The target is a Rhizobium acetyltransferase of the GNAT family. Its binding site combines two stretches of beta strand, a helix bearing aromatic and charged side chains, and the neighbouring loops.

Target sequence: MSFGYDIGPLRASQVDRAYAVMQAVMPGLAIERWRGAVGTIFERNRFTVATDRQGYVRGMLLARLCDHPFAGRLFDVPIFIVVSPLHEDGIARELFGLVKQRALDARCVYMRFWTLGTDDWDKIADEAFRDRWDHGLVYRL

Starting minibinder, 64 residues: MKLNVNEEAVREFEREGKVTPVRDEEGYVTEVHPDPDLSTDELFDVTKRLAEGVKTLFAVIDLR

All structures here are computed, and every effect on binding is estimated from those models rather than measured. Each variant adds one mutation to the working design, meaning the best design so far, and is compared with it.

Does L57N leave predicted binding unchanged?

Result: No, predicted binding goes up, and L57N enters the working design. In a binder loop, Leu57 rests against target Met26 and Thr118. Asn57 instead touches target Ile79, keeps the backbone bond to Phe80, and adds hydrogen bonds to the backbones of Pro78 and Trp114. A small amide probably suits these exposed backbone groups better than a hydrocarbon does.

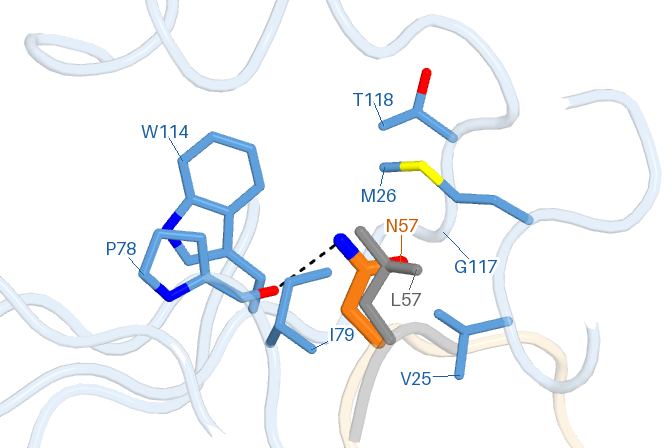
L57N near target Met26, Pro78 and Trp114, with the old side chain gray, the new one orange and target residues blue. The close-ups each come from a single predicted structure, whose polar contacts are dashed; some don't hold up in repeat predictions, and the text doesn't count them.

Would L43Q be a gain or a loss for modelled binding?

Result: A predicted gain, and it is carried forward. On the binder's second helix, Gln43 keeps leucine's contacts with target Phe96 and Tyr139, while adding a hydrogen bond to Lys100 and a backbone-mediated one to Tyr139. Glutamine seems to fit because its stem can pack while its tip meets a polar partner.

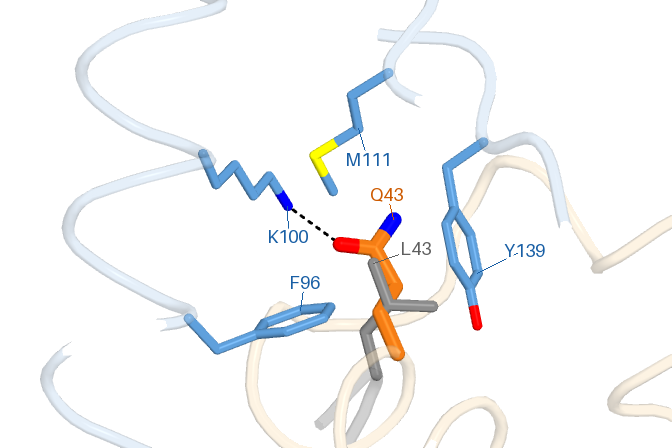
L43Q beside target Phe96, Lys100 and Tyr139.

Does V54L make this a weaker binder in the model?

Result: Not weaker, just about equivalent in prediction, so Val54 stays. Neither side chain makes a lasting contact with the target from this binder loop, which may explain the indifference.

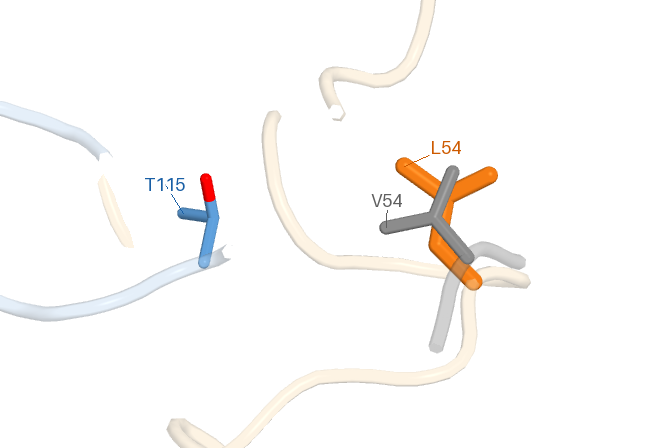
V54L with target Thr115.

Does K55M leave computed binding unchanged?

Result: Yes, essentially unchanged in the model, and it is not kept. The binder's loop residue Lys55 forms a salt bridge with target Asp119 and a backbone bond with Gly117. Methionine gives up both and leans on target Thr115; new contacts elsewhere may help balance the exchange.

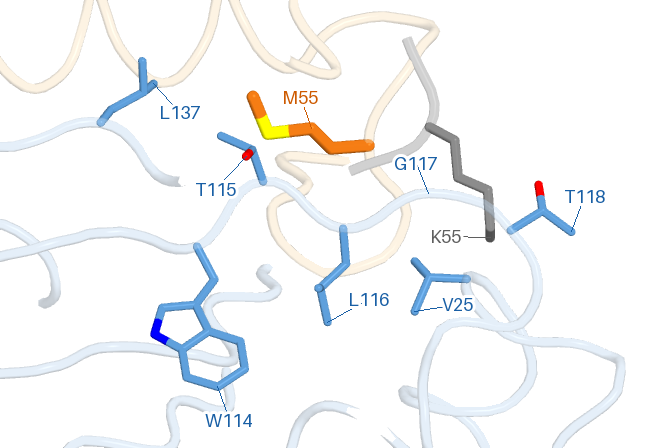
K55M near target Thr115, Gly117 and Thr118.

Would T56Y be a gain or a loss for predicted binding?

Result: A predicted loss, so Thr56 remains. Both residues touch target Thr115 from the binder's loop, but only threonine hydrogen-bonds to the backbones of target Trp114 and Thr115. Those bonds also vanish with V54L and K55M at no evident cost, so tyrosine's bulk may be part of the problem.

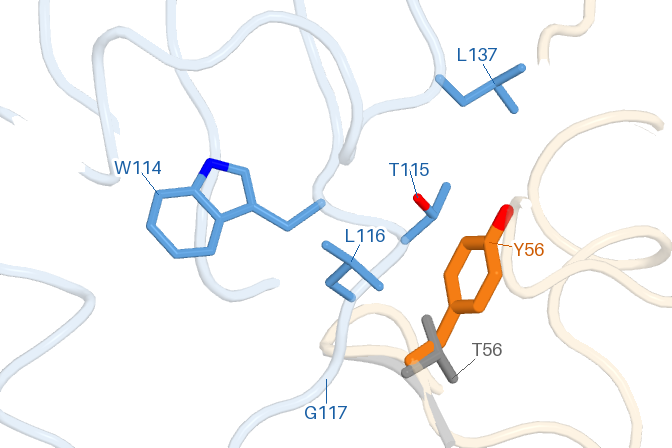
T56Y beside target Trp114 and Thr115.

Is K55Y expected to weaken the binder?

Result: Not weaker, just comparable in the model, and lysine stays. Binder Tyr55 trades the links to target Gly117 and Asp119 for packing against Val25 and Thr118, apparently an even swap.

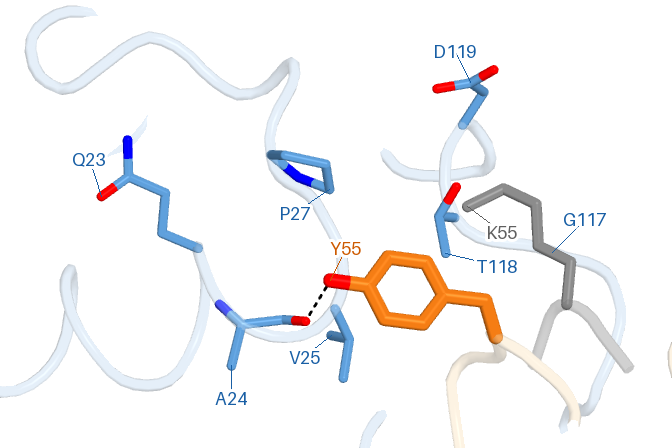
K55Y among target Val25, Thr118 and Asp119.

Does F44M leave modelled binding unchanged?

Result: No, modelled binding goes down, and Phe44 is retained. From the binder's second helix, both side chains lie against target Ala92, Arg93 and Phe96, so the partners alone do not explain the drop. A rigid aromatic ring may fill this patch better than a flexible chain.

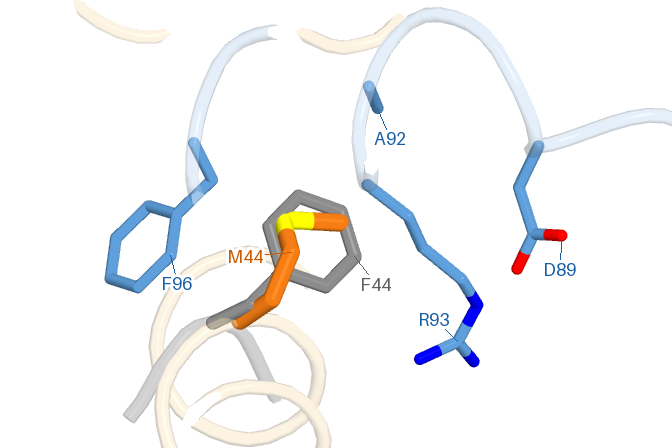
F44M against target Ala92, Arg93 and Phe96.

Would D62P be a gain or a loss for computed binding?

Result: Neither one is predicted, and the variant is set aside. Asp62, on the binder's third strand, sits close to the like-charged target Glu88. Proline removes that charge and keeps the contact, though hydrogen bonds lost at target Trp114 may offset any relief.

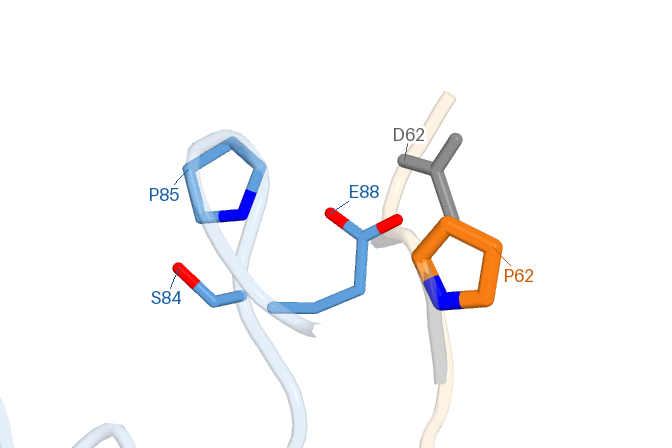
D62P near target Ser84, Pro85 and Glu88.

Does K55H make for a weaker predicted binder?

Result: Not weaker, just equivalent in the model, so the working design stands. Binder His55 preserves the backbone bond to target Gly117 and replaces the Asp119 salt bridge with a hydrogen bond to the backbone of Val25. That salt bridge appears dispensable.

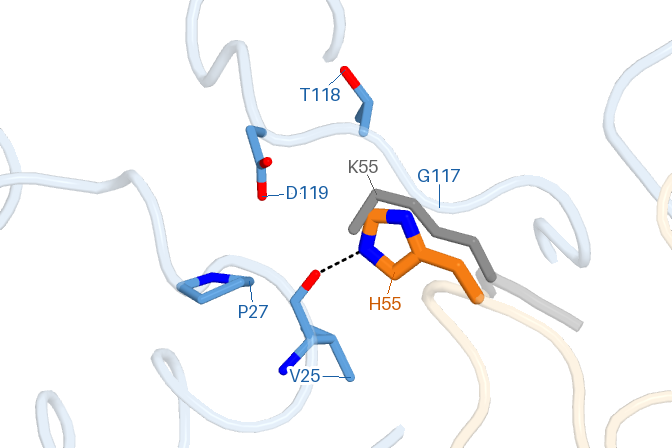
K55H with target Val25, Gly117 and Asp119.

Does Q43E leave predicted binding unchanged?

Result: No, predicted binding falls, and Gln43 stays. Binder Glu43 still contacts target Phe96 and Tyr139, and the hydrogen bond to Lys100 becomes a salt bridge. One possible reason for the decline is that shielding a charge from water beside two aromatic rings costs more than the bridge returns.

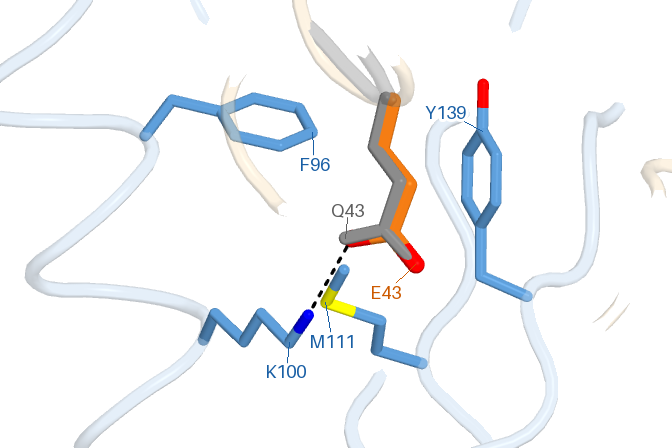
Q43E beside target Phe96, Lys100 and Tyr139.

Would F58W be a gain or a loss for modelled binding?

Result: Neither one, by prediction, so Phe58 is kept. On the binder's third strand, phenylalanine meets target Phe80, Phe96 and Phe113. Tryptophan holds on to only Phe80 and Phe113, and its larger ring brings no apparent advantage.

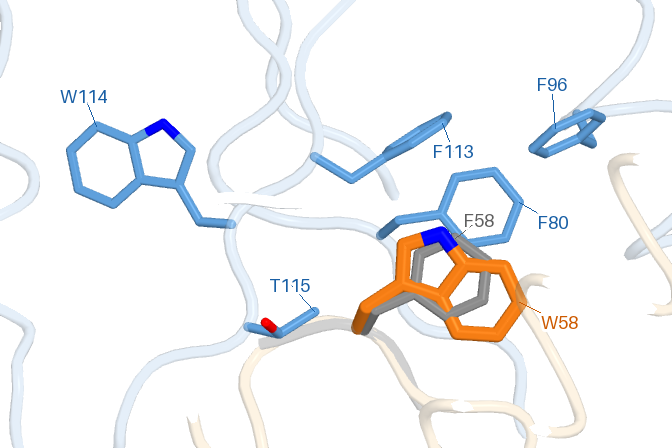
F58W among target Phe80, Phe96 and Phe113.

Might D41H weaken computed binding?

Result: It is computed to be about the same, and Asp41 remains. This residue on the binder's second helix forms a salt bridge with target Arg93. Histidine hydrogen-bonds to the same arginine, which seems an adequate substitute.

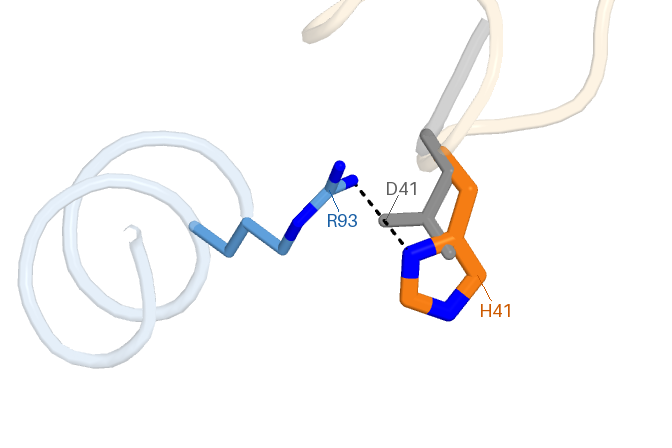
D41H with target Arg93.

Does P34I leave expected binding unchanged?

Result: No, expected binding rises, and P34I joins the working design. Both residues touch target Tyr139 from the binder's second strand, but isoleucine adds a backbone hydrogen bond with target Val138. Proline has no backbone NH to donate, so replacing it probably extends the pairing between strands. Binder Met1 also gains contacts with target Leu116, Phe129 and Asp134, which may contribute.

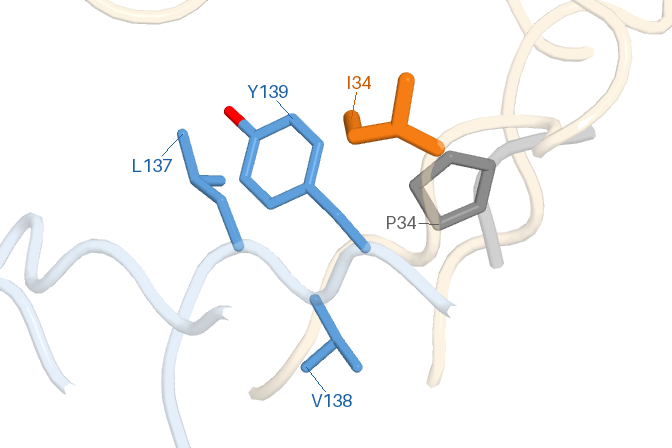
P34I alongside target Leu137, Val138 and Tyr139.

Would L63M be a gain or a loss for predicted binding?

Result: Neither one in the model, and Leu63 stays. Near the binder's C terminus, either hydrophobic residue nestles against target Val83, Ser84 and Pro85 and makes the same backbone bond to Ser84.

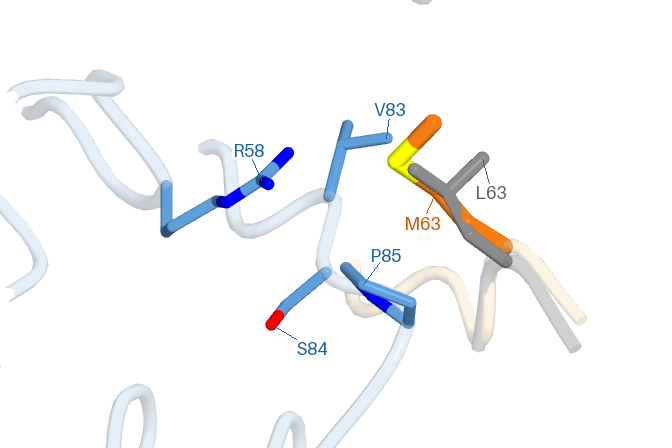
L63M against target Val83, Ser84 and Pro85.

Does D62T give a weaker binder in the model?

Result: Not weaker, just level in prediction, and it is not adopted. Binder Thr62 replaces the like-charge pairing with a hydrogen bond to target Glu88. That looks favorable, but binder Arg64 loses its packing against target Pro85, perhaps cancelling the benefit.

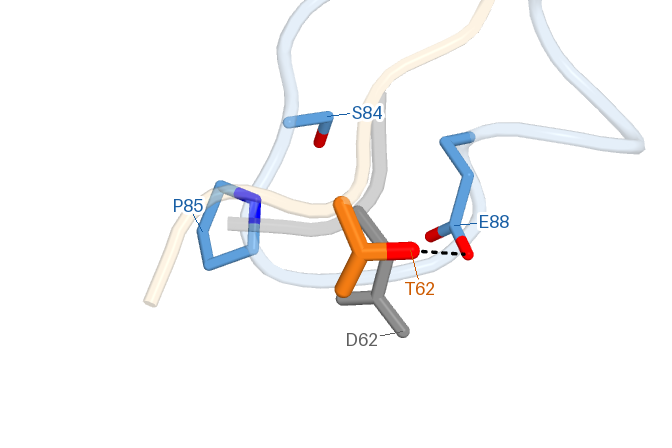
D62T near target Pro85 and Glu88.

Does D62K leave computed binding unchanged?

Result: Yes, computed binding is much the same, so Asp62 stays. Binder Lys62 forms a salt bridge with target Glu88 and a hydrogen bond to the backbone of Pro85, while binder Arg64 again loses its packing there. With negative, neutral and positive residues faring alike, charge seems to matter little at this position.

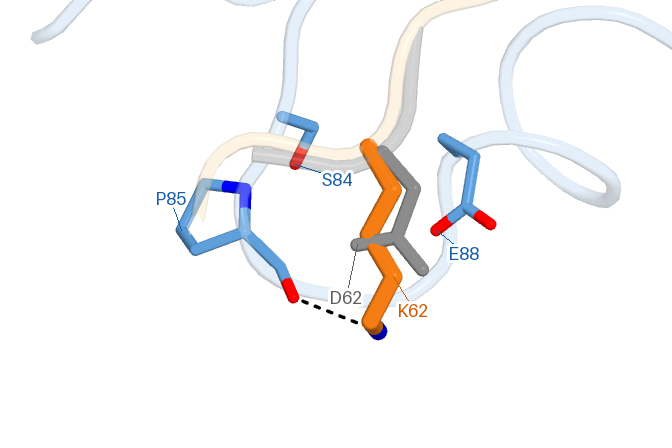
D62K beside target Pro85 and Glu88.

Would I34Y be a gain or a loss for modelled binding?

Result: Neither one is predicted, and Ile34 is retained. Binder Tyr34 keeps the backbone bond with target Val138, adding contact with Leu137 and a hydrogen bond to Tyr139, while binder Leu50 loses touch with that leucine. This suggests that the backbone bond matters more here than the choice of side chain.

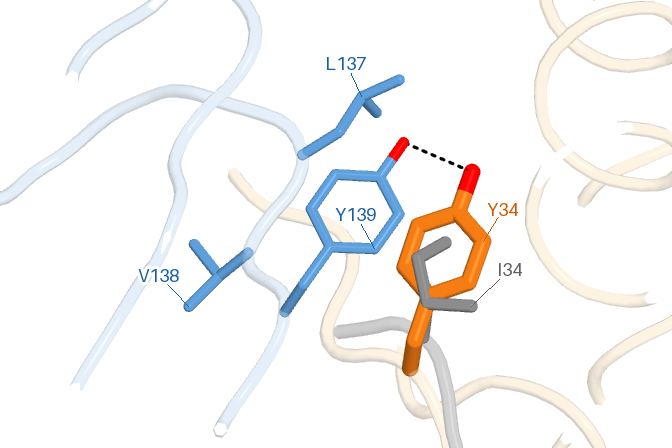
I34Y alongside target Leu137, Val138 and Tyr139.

The best design overall is L57N+L43Q+P34I, which is predicted to bind far better than the starting design and has a confidently modelled interface.

Final sequence: MKLNVNEEAVREFEREGKVTPVRDEEGYVTEVHIDPDLSTDEQFDVTKRLAEGVKTNFAVIDLR

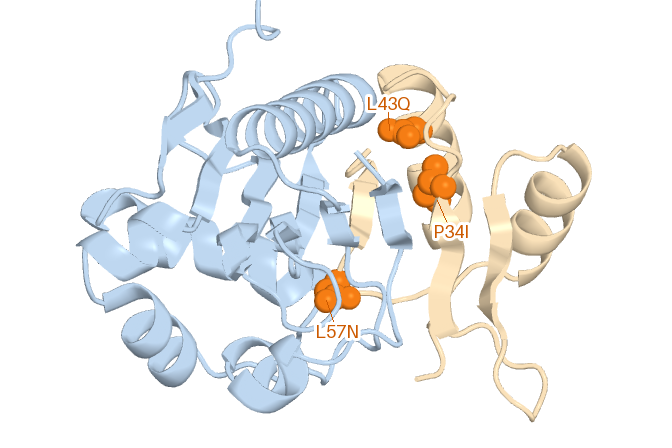
The whole final complex, with the target pale blue, the binder pale orange and the side chains that differ from the start as orange spheres.

For this target, the predictions favor a binder that pairs its backbone with both stretches of strand. Binder Thr30, Val32 and Ile34 bond to target Gly136 and Val138, while binder Asn57, Ala59, Ile61 and Leu63 run along target Phe80, Val82 and Ser84. Binder position 34 does best with a backbone NH available, whether from isoleucine or tyrosine.

Among side chains, the models prefer neutral amides at two binder positions: asparagine at 57, facing target backbone, and glutamine at 43, between target aromatic rings and Lys100. They favor phenylalanine at binder position 44, against target Phe96, and accept either phenylalanine or tryptophan at 58. Binder Asp41, Asp45 and Lys48 border this packing with salt bridges to target Arg93 and Asp89.

Binder positions 41, 54, 55, 62 and 63 tolerate the replacements tried, and an extra salt bridge is no guarantee of better predicted binding. The choices to avoid in the binder, according to the predictions, are proline at 34, leucine or glutamate at 43, methionine at 44, bulky tyrosine in place of Thr56, and leucine at 57.